The target is a carrier domain-containing protein from Actinomycetes, possibly just one domain of it.

Target sequence: MNSVEELCTLIGSRITWGRGEDAGSLDADTPLLEMGLVDSLAIMEIVAALHKEAGVALPDTEIVAANFRSPRALWDAIENLSGEGRK

Starting binder sequence: SEELERAKEITEEAIEELEEAFEEFLEEYGDEIPEDDPDVQRFRRAIRFFRREEDEIDDEDFWRALMPWLIEFLIELLIRLFEKAAEALQ

Modelled complex:
Amino acid sequence: MNSVEELCTLIGSRITWGRGEDAGSLDADTPLLEMGLVDSLAIMEIVAALHKEAGVALPDTEIVAANFRSPRALWDAIENLSGEGRK
Amino acid sequence: SEELERAKEITEEAIEELEEAFEEFLEEYGDEIPEDDPDVQRFRRAIRFFRREEDEIDDEDFWRALMPWLIEFLIELLIRLFEKAAEALQ
Repeated sequence: MNSVEELCTLIGSRITWGRGEDAGSLDADTPLLEMGLVDSLAIMEIVAALHKEAGVALPDTEIVAANFRSPRALWDAIENLSGEGRK
Repeated sequence: SEELERAKEITEEAIEELEEAFEEFLEEYGDEIPEDDPDVQRFRRAIRFFRREEDEIDDEDFWRALMPWLIEFLIELLIRLFEKAAEALQ
């Protein structure tokens, strides 16, 4: 996973938009929870896609609603896993 | 690994019991629930998700992280369905 834009594409392809609108036009600040675009099932599908497509294994403690409120929130959580902040 | 196989086996057994309970619920109370009820649709979608991913993901940490989420999600859906049926019967 090399950019937040790749994450947006991954999330968009797993969300059911209901109308076949431009699912690939999601941006990093789209309020996923507030707009009702994700529920617990969608979160599970996104977690599975991160594992299969990006090699990212989110630990159980990071599978929380706050990390899925937007693609940026999820991107920040992913970066914290690999970067583990400062040393 | 044996731990992965055991985790998948436990999850599979739980999912099968929940699916069986769901079908028994529909047999007994299906007339009280619309055919297009979103919780019915979500239950079936979650089962399809499990069946798809159990063959594609072999990561033990992944299954340990997701297993409680999936089971809890299905239990909550069943509880909501029973509540809807109880309300309809009042």

Nothing here was measured: every structure and every effect on binding is a computed prediction.

The first step makes the replacements R45V and F73I, and the binder is now predicted to bind the target less readily. In the starting binder, R45 on helix 2 hydrogen-bonds to target T16, rests against L41 and forms a salt bridge with E45, while F73 on helix 3 covers target S40, L41 and M44. The variant cannot be placed reliably on the target, so there are no new contacts to interpret. The starting design remains the parent sequence.

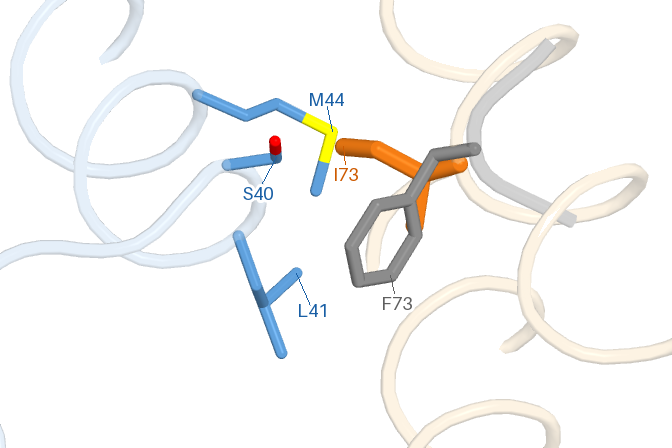
F73I is shown with target S40, L41 and M44, with the old side chain gray, the new one orange and target residues blue. In every panel, a dashed line is a polar contact in that particular model; the text counts only contacts that most of the models share.

Introduced into helix 3, F62L and A65I improve the predicted affinity. Binder F62 lay against target V47 and A48, whereas leucine meets H51; position 65 still touches target D60, now with a larger side chain. Binder A46 also gains target L41, and binder L66 gains A48. The helices may settle more snugly, though neither replacement can be credited alone. Both enter the parent sequence.

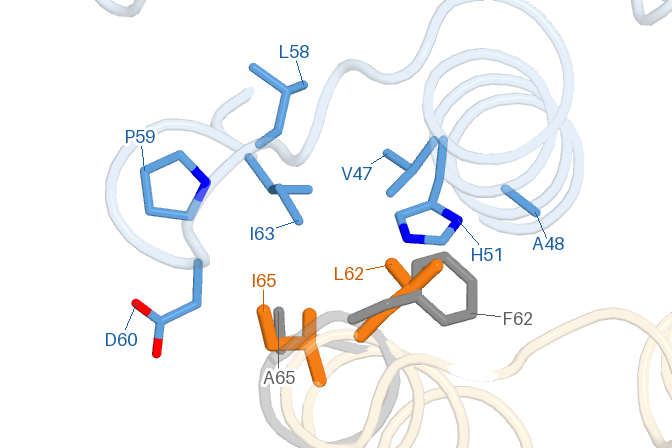
F62L and A65I are shown with target residues including V47, A48, H51 and D60.

Relative to the parent sequence, R45H with D58L seems to disfavor the modelled complex. Binder R45 touches only target L41 in this parent; histidine keeps that contact and hydrogen-bonds to target E45. In the binder's loop, D58 grazed target H51, while leucine finds no lasting partner. Binder L66 also loses target A48. Either replacement could be responsible, and both are dropped.

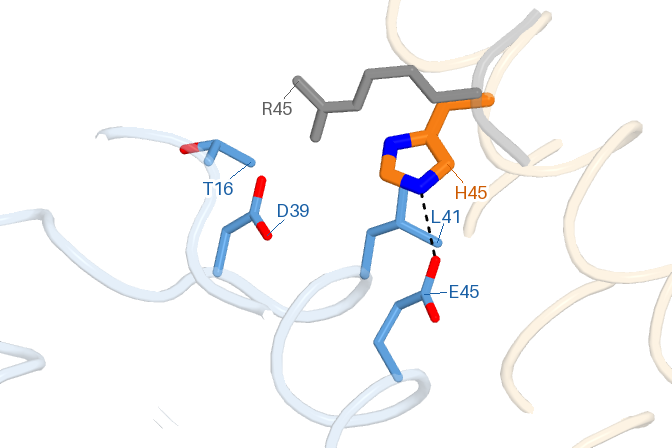
R45H is shown with target T16, D39, L41 and E45.

With W69M, the binder is expected to bind about as before. The tryptophan on helix 3 spans target S40, I43, M44 and I63, and methionine retains only M44 and I63, suggesting that the full ring is dispensable. The parent sequence keeps W69.

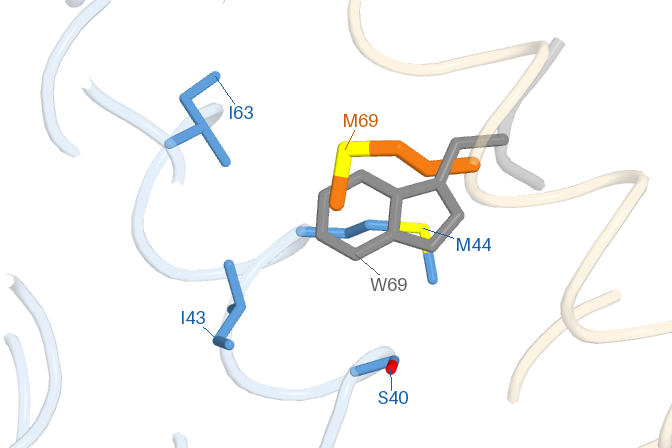
W69M is shown with target S40, I43, M44 and I63.

Placed at the same position, W69V gives a much lower predicted affinity. Valine reaches only target M44. Short and branched, it probably cannot stretch to I63 as methionine does, and it is discarded.

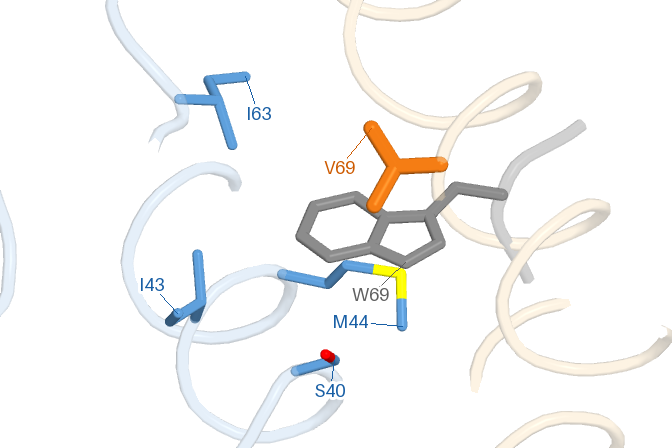
W69V is shown with target S40, I43, M44 and I63.

Compared with the parent sequence, D59S with W69M leaves predicted complex formation about the same. Binder loop residue D59 hydrogen-bonded to target H51, which serine only brushes, so that bond appears expendable. Methionine here touches only target M44, just as valine did, so losing I63 cannot by itself explain valine's result. Neither replacement is kept.

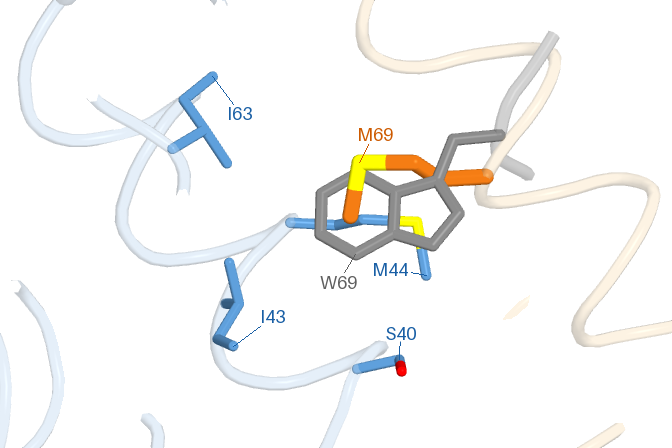
W69M, made alongside D59S, is shown with target S40, I43, M44 and I63.

Carrying E56Q and W69Y, the binder is predicted to engage the target less readily. On helix 2, E56 leaned on target K52, and glutamine hydrogen-bonds to it. Tyrosine keeps target I63 but gives up S40, I43 and M44. Uncovering M44 may be costly, but this step does not separate the two replacements, and the parent sequence stands.

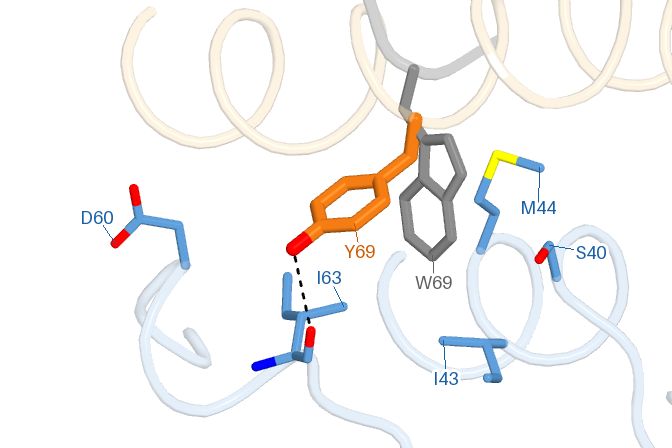
W69Y is shown with target S40, I43, M44, D60 and I63.

Introduced alone, W69R improves the computed affinity. Arginine lets go of target S40 and I43 but still lies against M44 and I63, and it adds a salt bridge to D60 and a hydrogen bond to the I63 backbone. A long hydrocarbon stem with a charged tip seems to suit this nonpolar patch with an acidic edge. R69 joins the parent sequence.

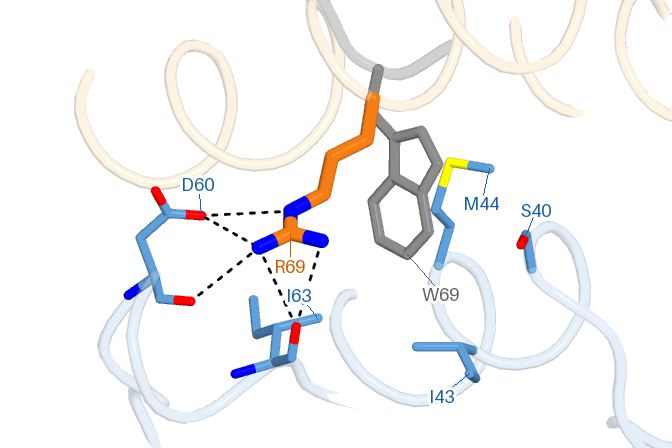
W69R is shown with target S40, I43, M44, D60 and I63.

Against this parent sequence, R45V with R69N strongly disfavors the modelled complex. Binder R45 contacted target T16, L41 and E45, and binder R69 held M44, D60 and I63. Both new side chains are shorter and uncharged, but without a dependable bound arrangement the loss cannot be traced to particular contacts. Both are rejected.

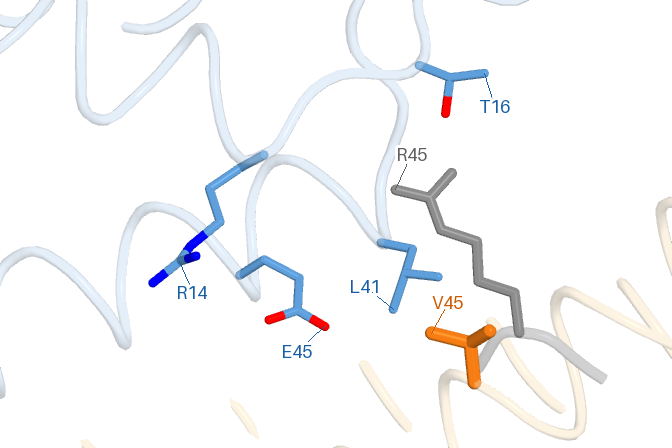
R45V is shown with target R14, T16, L41 and E45.

With R45E, the binder is predicted to bind more readily. The glutamate gives up arginine's hydrogen bond to target T16 and salt bridge to target E45, and only skims L41, so its own contacts do not explain the gain. Nearby, binder R42 now rests on target L41, and binder R52 pairs with target E45. Removing one of several positive charges along helix 2 may let the others sit better. R45E is carried forward.

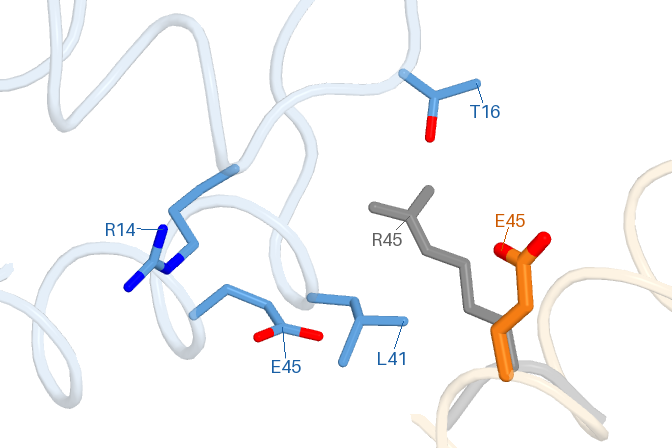
R45E is shown with target R14, T16, L41 and E45.

Introduced into helix 2, R42Y weakens the predicted affinity. Arginine formed a salt bridge with target D39 and lay against L41. Tyrosine touches and hydrogen-bonds to D39 but supplies neither the charge nor the L41 contact, which probably accounts for the decline. R42 stays.

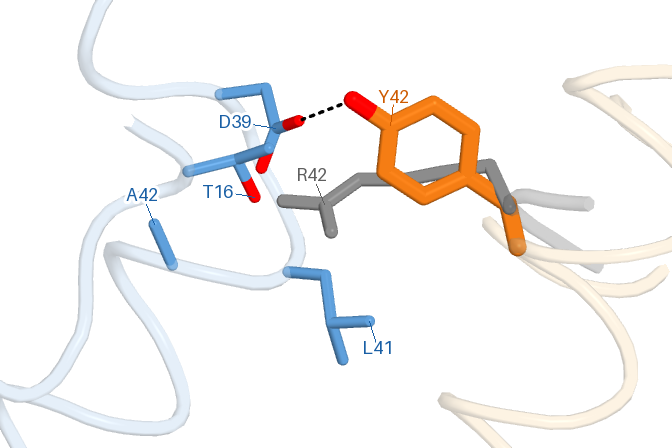
R42Y is shown with target T16, D39, L41 and A42.

Relative to the parent sequence, E54A with P68R favors complex formation in the prediction. Binder position 54 has no stable target contact before or after. P68 had none either, but arginine there forms a salt bridge with target D60, and removing proline may also steady helix 3. Elsewhere, binder E53 gains a salt bridge to target R14, while binder E56 loses its bridge to K52. The new D60 pairing is a plausible cause, though untested alone. Both replacements enter the parent sequence.

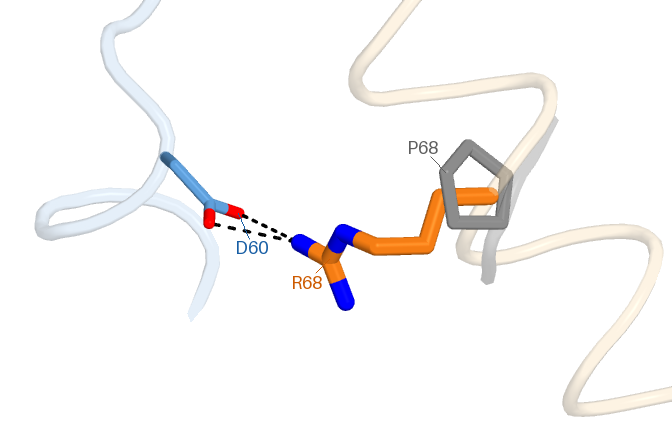
P68R is shown with target D60.

Given R69I and F73Q, the binder is expected to bind less readily. Isoleucine touches only target S40, abandoning arginine's hold on M44, D60 and I63. Glutamine keeps phenylalanine's contacts with target S40 and L41 but also loses M44. Lost charge pairing and poorer cover of M44 could both contribute, and neither replacement is retained.

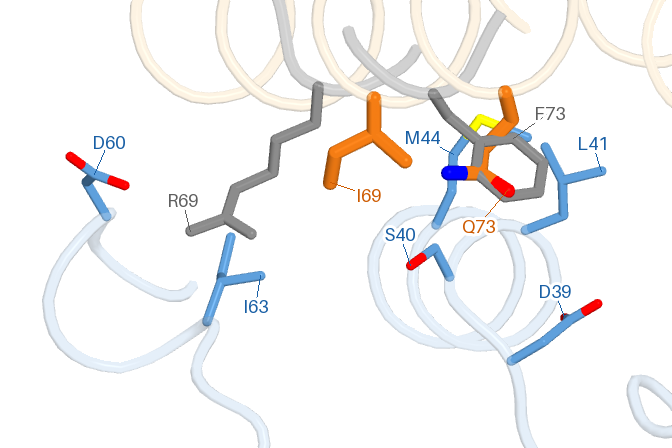
R69I and F73Q are shown with target residues including S40, L41, M44, D60 and I63.

Together in helix 3, I65M and L70F sharply reduce the computed affinity. Methionine keeps target D60 and adds I63, while phenylalanine meets target M44 as leucine did, so the local contacts do not explain the drop. On helix 2, however, binder R52 and E53 lose their salt bridges to target E45 and R14. Added bulk may shift the binder on the target. The pair is discarded.

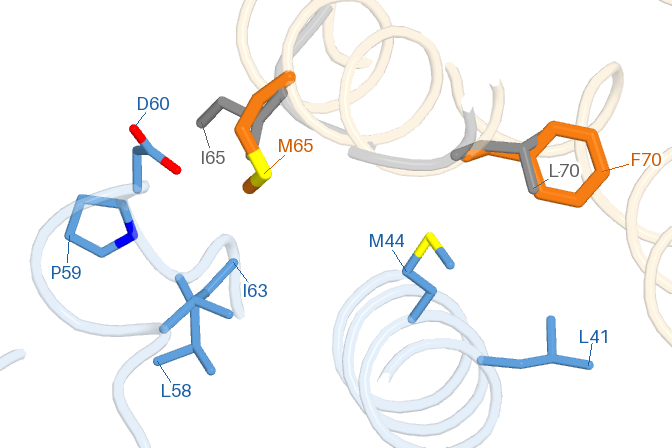
I65M and L70F are shown with target residues including M44, D60 and I63.

Compared with the parent sequence, E53Q seems to disfavor the modelled complex. Binder E53, on helix 2, forms salt bridges with target R14 and K52, despite lying near the like charge of target E45. Glutamine is similar in size but neutral, and merely grazes target A48, which points to charge as the useful feature. E53 stays.

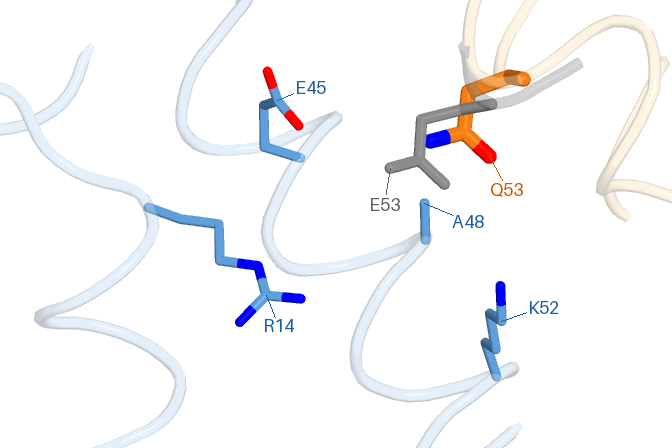
E53Q is shown with target R14, E45, A48 and K52.

With E53L, the binder is predicted to bind less readily. Leucine also forfeits both salt bridges and hardly reaches target A48. Binder I57 gains target A48 and H51, and binder L62 gains V47, but this extra packing apparently does not make up for the missing charge. The replacement is dropped.

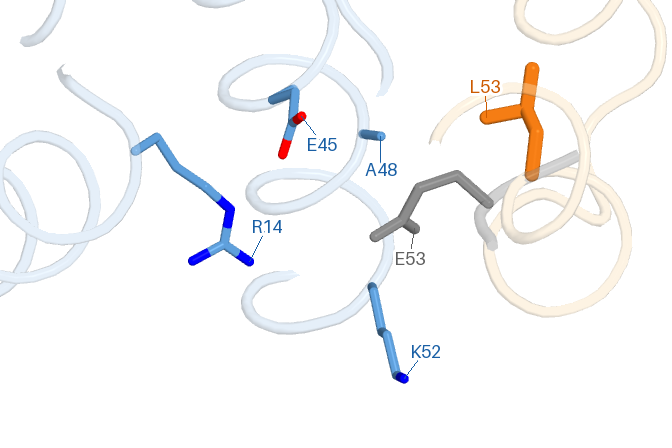
E53L is shown with target R14, E45, A48 and K52.

The best design carries R45E, E54A, F62L, A65I, P68R and W69R. It is predicted to bind far better than the starting binder, and its interface is modelled with confidence.

Best binder sequence: SEELERAKEITEEAIEELEEAFEEFLEEYGDEIPEDDPDVQRFREAIRFFRREADEIDDEDLWRILMRRLIEFLIELLIRLFEKAAEALQ

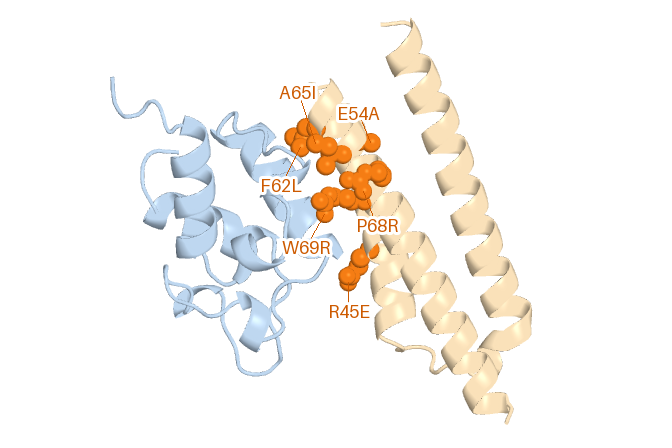
The whole complex is shown with the target pale blue, the binder pale orange and side chains that differ from the start as orange spheres.

Against this target, the predictions favor a nonpolar center bordered by complementary charges. In the center, binder A46, F49, L66, L70 and F73 cover target L41, M44, V47 and A48, although none of these binder positions was varied alone. Beside them, binder L62 and I65, favored as a pair, meet target H51 and D60.

Around that center, the predictions favor arginine at binder position 42 for target D39, and glutamate at 53 for target R14 and K52. Position 69 does best with arginine, which lies across target M44 and I63 and reaches D60, where binder R68 joins it. At binder position 45, glutamate is preferred to arginine, leaving binder R52 to pair with target E45.

The predictions argue against tyrosine at binder position 42, a neutral residue at 53 and valine at 69. They also disfavor I65M combined with L70F, and both combinations that removed F73. An added hydrogen bond or packing contact is no assurance of better predicted binding, especially when it costs the charge pairs at binder positions 42 or 53.